Engineer: The target is a MaoC family dehydratase from Eubacteriales Family XIII. Incertae Sedis, possibly a single domain of it.

Target sequence: MGDIRNFRVGDKAAIKQKVTKQIIEDYADLSGDRNPIHMDIKYAEKTVFGERIAHGLFCQALVSNVIGNKLPGEGAILLTERINYKKPVYIGDEIQCVCEIKEVRPAKNQCLVAFDCINQLEECVLDGEALVLLL

Starting minibinder, 91 residues: NNAAELAEMRREIQEAREQFHMLDMMYLQYAAETDGDISELRRRHKQMRRMLRDLVNAFEEGAPVEEMWEMLEDLKEAFEEFEEALEEAAQ

Structure prediction before any mutation:
């Protein structure tokens, strides 16, 4: 269906997402991850972070959004990822996730996508790379 | 708000981001190394982060520049108070 040769090294796509209290609840319901660092205000207040933080994989969901909807988009399948969790994400943060094609592999109809998630304070909260197959 | 005022505020916000980043790193390093009570530092650190976030949001939403200058002045005071608290804790 799709042809990875339609994409170029350096092609970029991005989204922005406000982190809400509801997002944390929804992710906990979806994943079953109810670690008190995400869910319990009194517990989180005593940590070095001082308040609840979002689940780390929430930002990967933003990466998945960009890859599946925009770059390379329809038919994209994530094969492997390397993810670095660099800074916490708080309720009220705005996260910009940027993806960029770093390599195109026509023989297997694949590409390598680098990604960063940056908050409104210009701190990188997550980065990494994904190997993507285009169906 | 005019373009010159917004450009100046954008520069001030960028400087505040850089200062917060330095203080955040110092806070995390101190918290990792100390067995002492960090409750005051933790509270002040959370306050600084929220104040900076609020200022950035105000800028992006087009708040009056006069309001943002007041927020920036309050944030700079919070930075100074945090630095003083950290120095006292490290003695």
């Amino acid at each position: 269906m799709g042809d990875i040769r339609n994409f170029r090294v350096g092609d970029k796509a991005a989204i922005k997402q406000k982190v809400t209290k509801q997002i944390i609840e929804d992710y906990a319901d979806l994943s079953g991850d109810r670690n008190p660092i995400h869910m319990d205000i009194k517990y989180a207040e005593k940590t070095v972070f001082g308040e609840r933080i979002a689940h780390g994989l929430f930002c990967q969901a933003l990466v998945s959004n960009v890859i599946g909807n925009k770059l390379p988009g329809e038919g994209a399948i994530l094969l492997t990822e390397r993810i670095n969790y660099k800074k916490p994400v708080y309720i009220g943060d705005e996260i910009q996730c940027v993806c960029e094609i770093k390599e195109v592999r026509p023989a297997k109809n694949q590409c390598l996508v680098a990604f960063d998630c940056i908050n409104q304070l210009e701190e990188c909260v997550l980065d990494g790379e994904a190997l993507v197959l285009l169906l | 708000n005019n373009a010159a005022e917004l450009a100046e505020m954008r520069r001030e916000i960028q400087e505040a981001r850089e200062q917060f980043h330095m203080l955040d790193m110092m806070y995390l390093q101190y918290a990792a190394e100390t067995d002492g009570d960090i409750s005051e530092l933790r509270r002040r650190h959370k306050q600084m982060r929220r104040m900076l976030r609020d200022l950035v949001n105000a800028f992006e939403e087009g708040a009056p520049v006069e309001e943002m200058w007041e927020m920036l002045e309050d944030l700079k005071e919070a930075f100074e108070e945090f630095e003083e608290a950290l120095e006292e804790a490290a003695q």

Where is the site?

Analyst: It lies mostly on target loops, around V48 to E51, K87 to I91 and Q120 to E123, mixing hydrophobic and charged side chains. Binder helices 1 and 2 lie against it. All structures and changes in binding discussed here are predictions, with no measurement behind them.

Engineer: What happens with R17->N/R53->N, one substitution in each binder helix?

Analyst: It ranks worse than the start, which remains the parent, the design to build on. Binder R17 forms a salt bridge with target E122 and a hydrogen bond to the Q120 backbone, whereas N17 only rests against target L121. N53 bonds to target Q120 but loses the arginine's bond to the I91 backbone. Two salt bridges to target E51 also disappear, and neither substitution can be blamed alone.

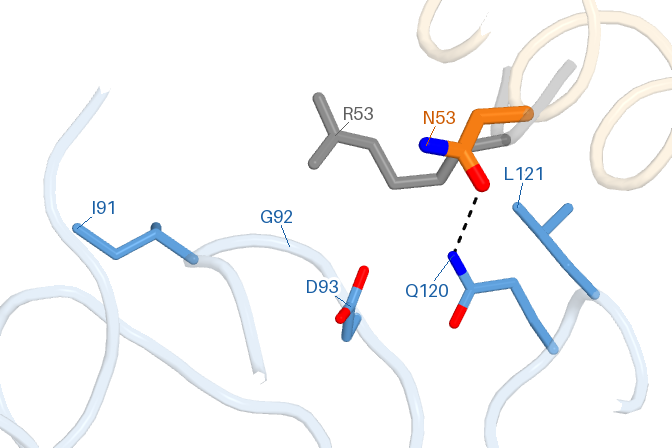
R53->N, with the old side chain gray, the new one orange, and target residues including I91 and Q120 blue. Here and below, any dashes link polar atoms that lie close in one sampled model; the text goes by what most predictions agree on, which may be fewer bonds.

Engineer: And H21->E/R53->E?

Analyst: The model makes this far less likely to bind. In the parent, binder H21 grazes target E123, and R53 lies against target G92 and Q120. The variant has no reliable placement, so repulsion between the new glutamates and this acidic region is only an inference.

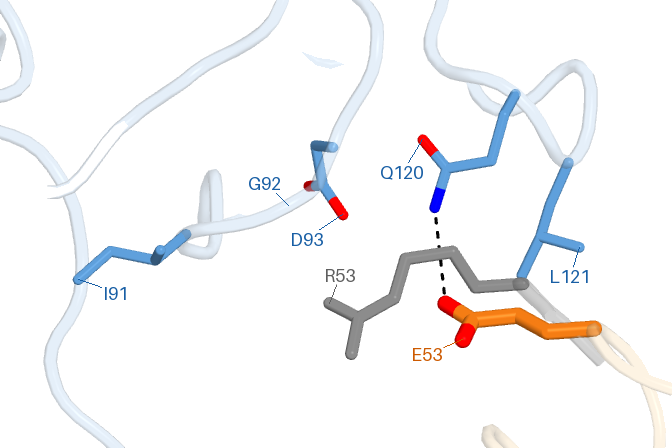
R53->E beside target I91, G92, D93 and Q120.

Engineer: What about F20->Y/M25->A in helix 1?

Analyst: The pair is predicted to be advantageous and is carried forward. Either ring at binder position 20 sits against target L121, and neither residue at 25 makes a lasting contact. Binder R49 trades its salt bridge with target E51 for one with E123 and gains contact with L121. That rearrangement may help, but the substitutions' separate effects are unknown.

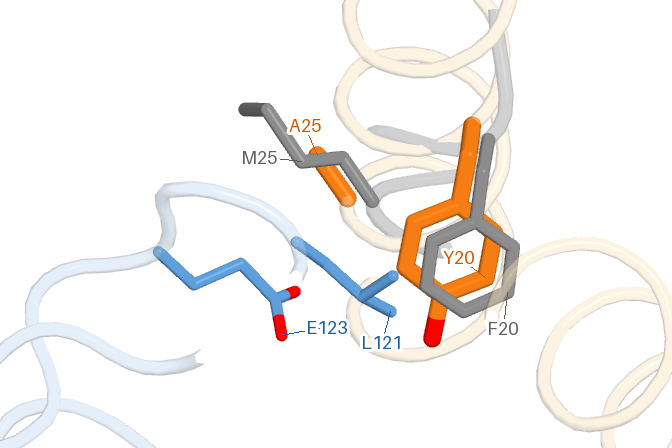
F20->Y/M25->A with target L121 and E123.

Engineer: How does R42->A/K46->Y in helix 2 fare?

Analyst: It ranks better and becomes the parent. Binder A42 gives up the arginine's hydrogen bonds to the backbone of target E45 and K46, retaining only contact with V48. At binder position 46, lysine touches just target E51, while tyrosine spreads across G50, E51 and Y90. The ring's broad surface plausibly offsets the losses, which include binder R50's salt bridge to E51.

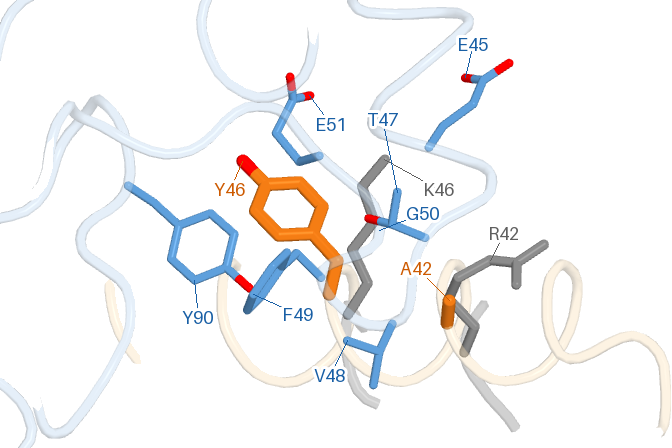
R42->A/K46->Y with target V48, G50, E51 and Y90.

Engineer: And L52->E, further along that helix?

Analyst: That is predicted to be severely damaging. Binder L52 nestles against target L121, as do binder Y20 and R49. No dependable complex emerges with glutamate, probably because it puts a charge into a hydrophobic cluster, where shedding water is costly.

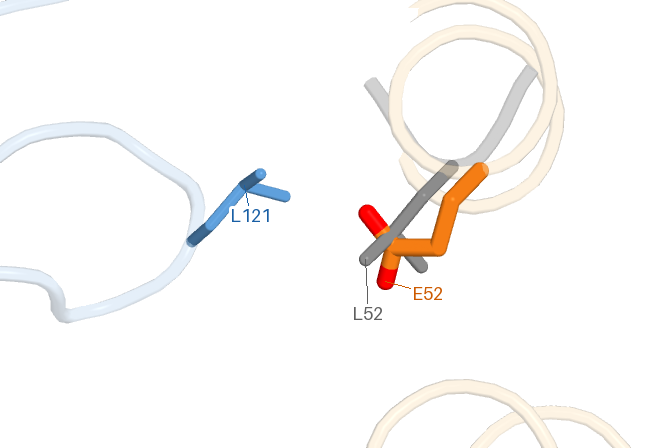
L52->E beside target L121.

Engineer: What does R17->A/A42->Y do?

Analyst: It ranks far worse, and its placement is uncertain. Alanine cannot supply binder R17's salt bridge to target E122, and tyrosine may be too bulky where binder A42 meets target V48. This pair does not separate those possibilities.

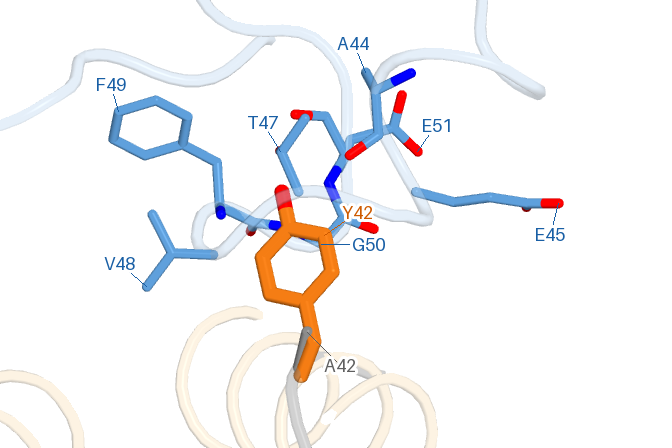
A42->Y, with the variant laid onto the earlier design's pose, near target E45, V48 and G50.

Engineer: How about L28->A/Y46->K?

Analyst: Binding is much less likely, by the model. Binder L28 in helix 1 only brushes target V48 and K87, and alanine has no stable contact. Binder K46 still touches target G50 and E51 but loses Y90. These modest changes do not fully explain so large a drop.

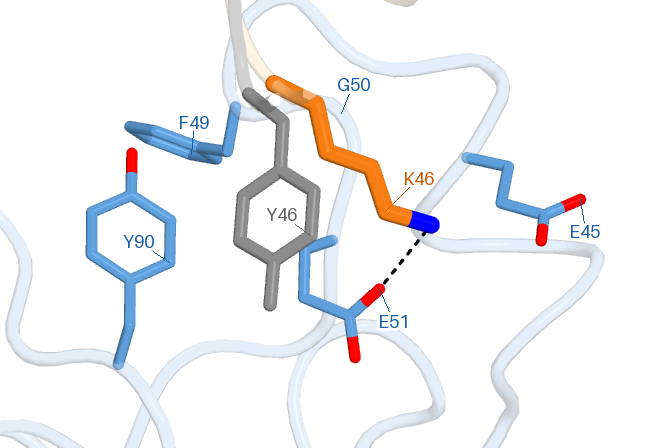
Y46->K with target G50, E51 and Y90.

Engineer: What comes of R17->K?

Analyst: It ranks worse. Lysine keeps the salt bridge to target E122 but loses arginine's hydrogen bond to the Q120 backbone and its close fit against L121 and E122. Equal charge does not make the two interchangeable, though the lost contacts may not be the cause.

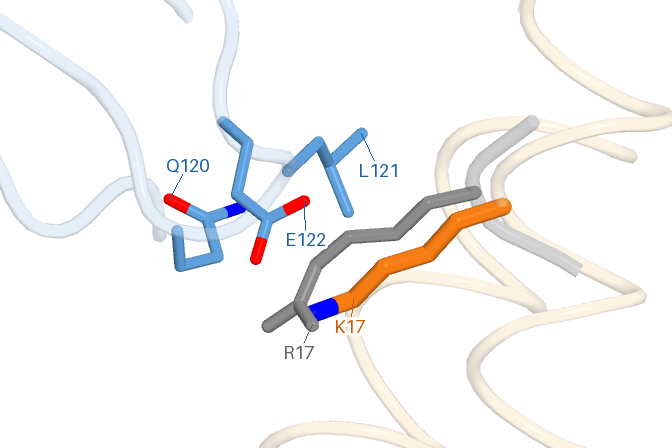
R17->K with target Q120, L121 and E122.

Engineer: And Q19->T/H21->Q in helix 1?

Analyst: Together they are predicted to be tolerated, without gain, so the parent stays. Binder position 19 has no persistent contact either way. In this parent, binder H21 bonds to the backbone of target L121 and lies against E122 and E123, while glutamine only skims all three.

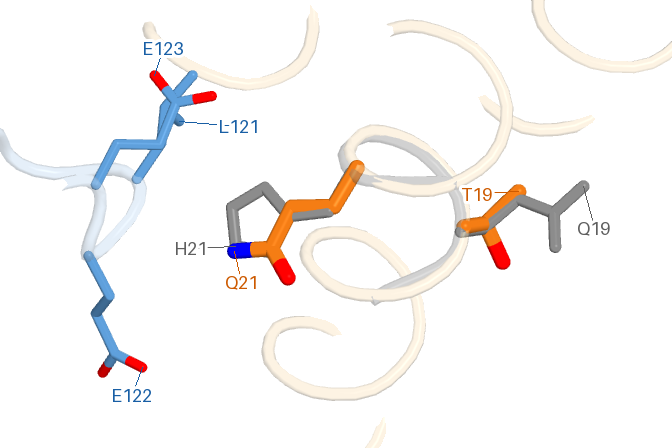
Q19->T/H21->Q with target L121, E122 and E123.

Engineer: What about L28->E?

Analyst: The substitution is predicted to be damaging. Glutamate turns a glancing contact with target K87 into a salt bridge, but the interface shifts. Binder Y20 leaves target L121 for E123, binder H21 loses E123, and binder Y27 loses its bond to the target V48 backbone. The new charge pair apparently fails to pay for the changes elsewhere.

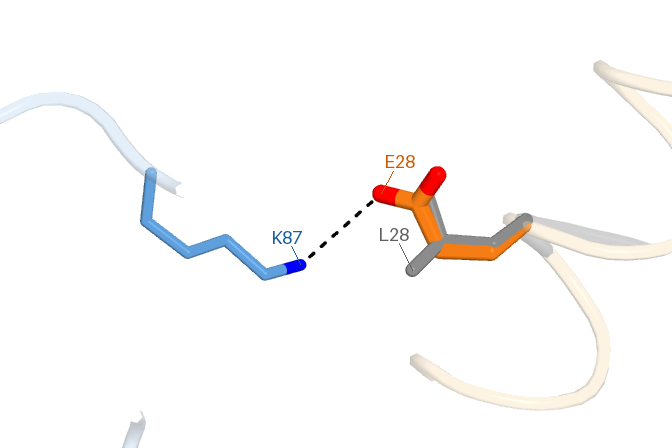
L28->E beside target K87, with the old binder laid onto the new pose.

Engineer: How does H21->Q do alone?

Analyst: It ranks level with the parent and is not kept. Again the bond to target L121 gives way to faint contacts, suggesting that this hydrogen bond contributes little overall.

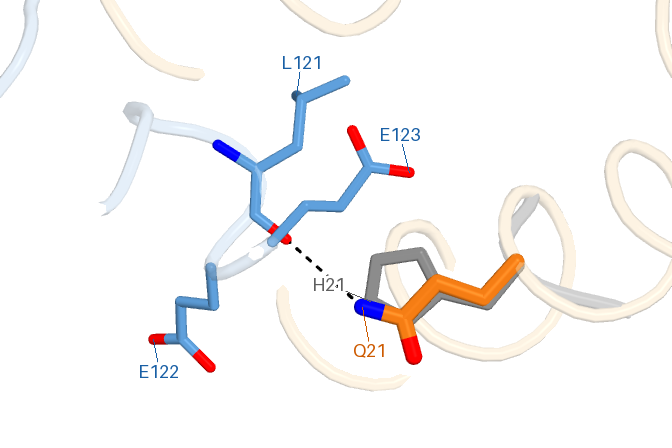
H21->Q with target L121, E122 and E123.

Engineer: And Y27->F/L28->D?

Analyst: By the model, this is about as likely to bind as the parent, which stays. Without its hydroxyl, binder residue 27 cannot bond to the target V48 backbone, and the ring loses contact too. Binder D28 pairs with target K87, Y20 moves from target L121 to E123, and Y46 moves from target G50 and E51 to V48. Gains and losses may cancel, but the contacts do not clearly explain why this differs from L28->E.

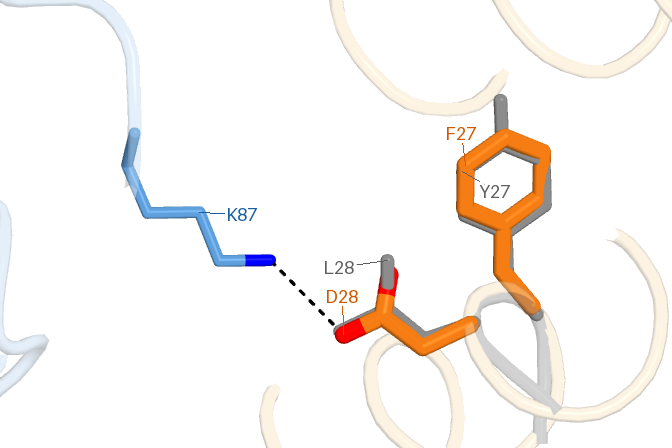
Y27->F/L28->D near target K87, with the old binder laid onto the new pose.

Engineer: What happens with N57->D in helix 2?

Analyst: The model finds it more likely to bind, and it becomes the parent. Asparagine hardly reaches target K18 and G92, whereas aspartate hydrogen-bonds to target Q120. Binder R53 also gains a salt bridge to target D93, although binder H21 loses contact with target E123. The added polar links plausibly account for the gain.

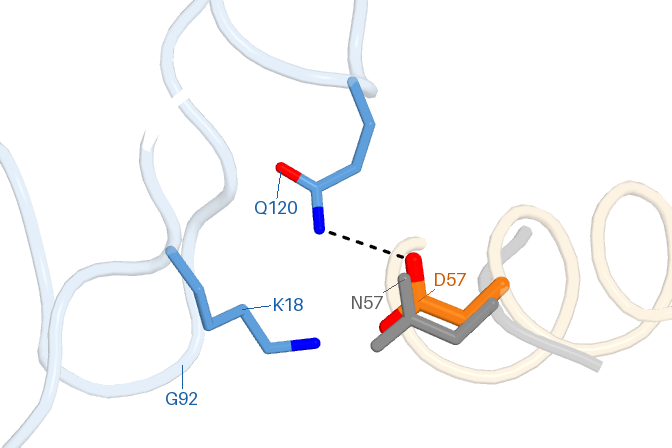
N57->D with target K18, G92 and Q120.

Engineer: How about M22->R/Y46->K?

Analyst: That variant ranks worse. Binder position 22, in helix 1, has no regular contact before or after. Lysine at 46 keeps only target E51, losing G50 and Y90. Binder R50 regains its salt bridge to E51, but binder A42 leaves target V48 and binder D57 loses its bond to target Q120.

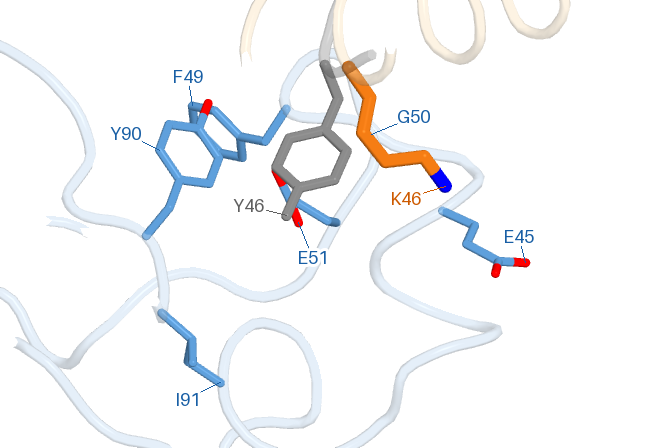
Y46->K with target E45, G50, E51 and Y90.

Engineer: And Y46->K by itself?

Analyst: It is predicted to be damaging. The contacts with target G50 and Y90 again vanish, as does binder A42's with target V48, and the restored salt bridge from binder R50 to target E51 does not compensate. This isolates position 46 and suggests that a flat ring suits the patch better than a flexible positive chain, even beside a glutamate.

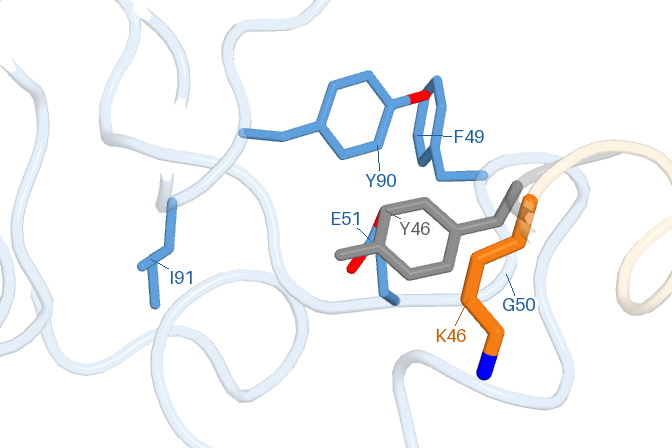
Y46->K with target F49, G50, E51 and Y90.

Engineer: What does E15->A in helix 1 do?

Analyst: It is predicted to be neutral and is not carried forward. Neither side chain engages the target consistently, which fits that result.

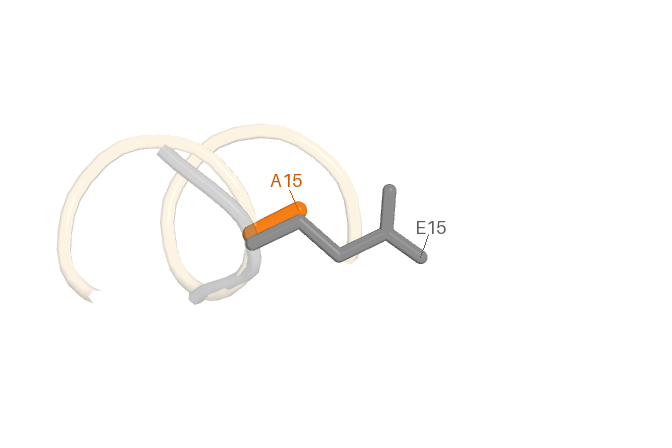
E15->A, with no target residue close enough to be drawn.

Engineer: And R17->V?

Analyst: The ranking is about the same, so arginine stays. Valine only grazes target L121 and E122, giving up the salt bridge and the bond to Q120, and binder Y20 loses contact with L121. The contacts do not explain why valine is tolerated when lysine is not, but they do suggest the salt bridge is dispensable.

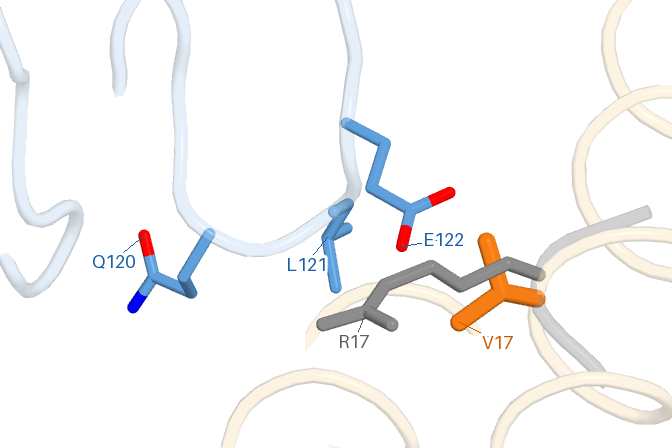
R17->V with target Q120, L121 and E122.

Engineer: Which design is best overall?

Analyst: The one carrying F20->Y/M25->A/R42->A/K46->Y/N57->D. It ranks far better than the start, and its interface is predicted with confidence.

Final sequence: NNAAELAEMRREIQEAREQYHMLDAMYLQYAAETDGDISELARRHYQMRRMLRDLVDAFEEGAPVEEMWEMLEDLKEAFEEFEEALEEAAQ

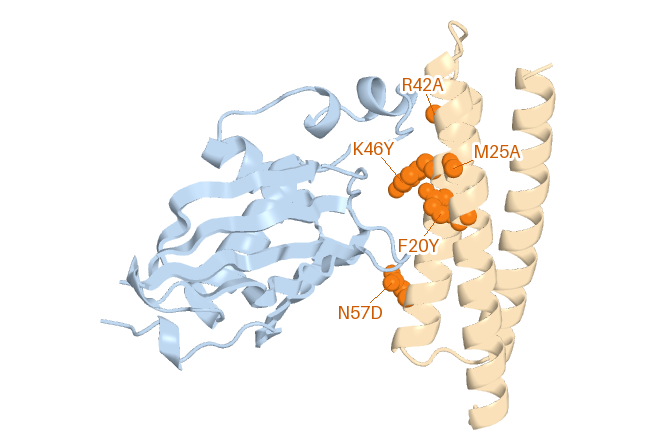
The whole final complex, with the target pale blue, the binder pale orange, and side chains that differ from the start as orange spheres.

Engineer: What does this target want from a binder?

Analyst: The predictions favor hydrophobic cover for target L121, from leucine at binder position 52 and an aromatic ring at 20. They favor tyrosine at 46 across target G50, E51 and Y90, and aspartate at 57 bonding to target Q120. The best design also has arginines at 49 and 53 reaching target D93, D24 pairing with target K87, and Y27 and a small A42 against target V48, though no variant isolates these or position 20. Binder positions 15, 19 and 21 tolerate the substitutions tried, and 17 accepts valine.

The predictions argue against glutamate at binder positions 52 and 28 and lysine at 17 and 46. On the weaker evidence of paired substitutions, they also discourage replacing R53 or placing tyrosine at 42. An added salt bridge is not sufficient for better predicted binding, so each should be weighed against the packing it displaces.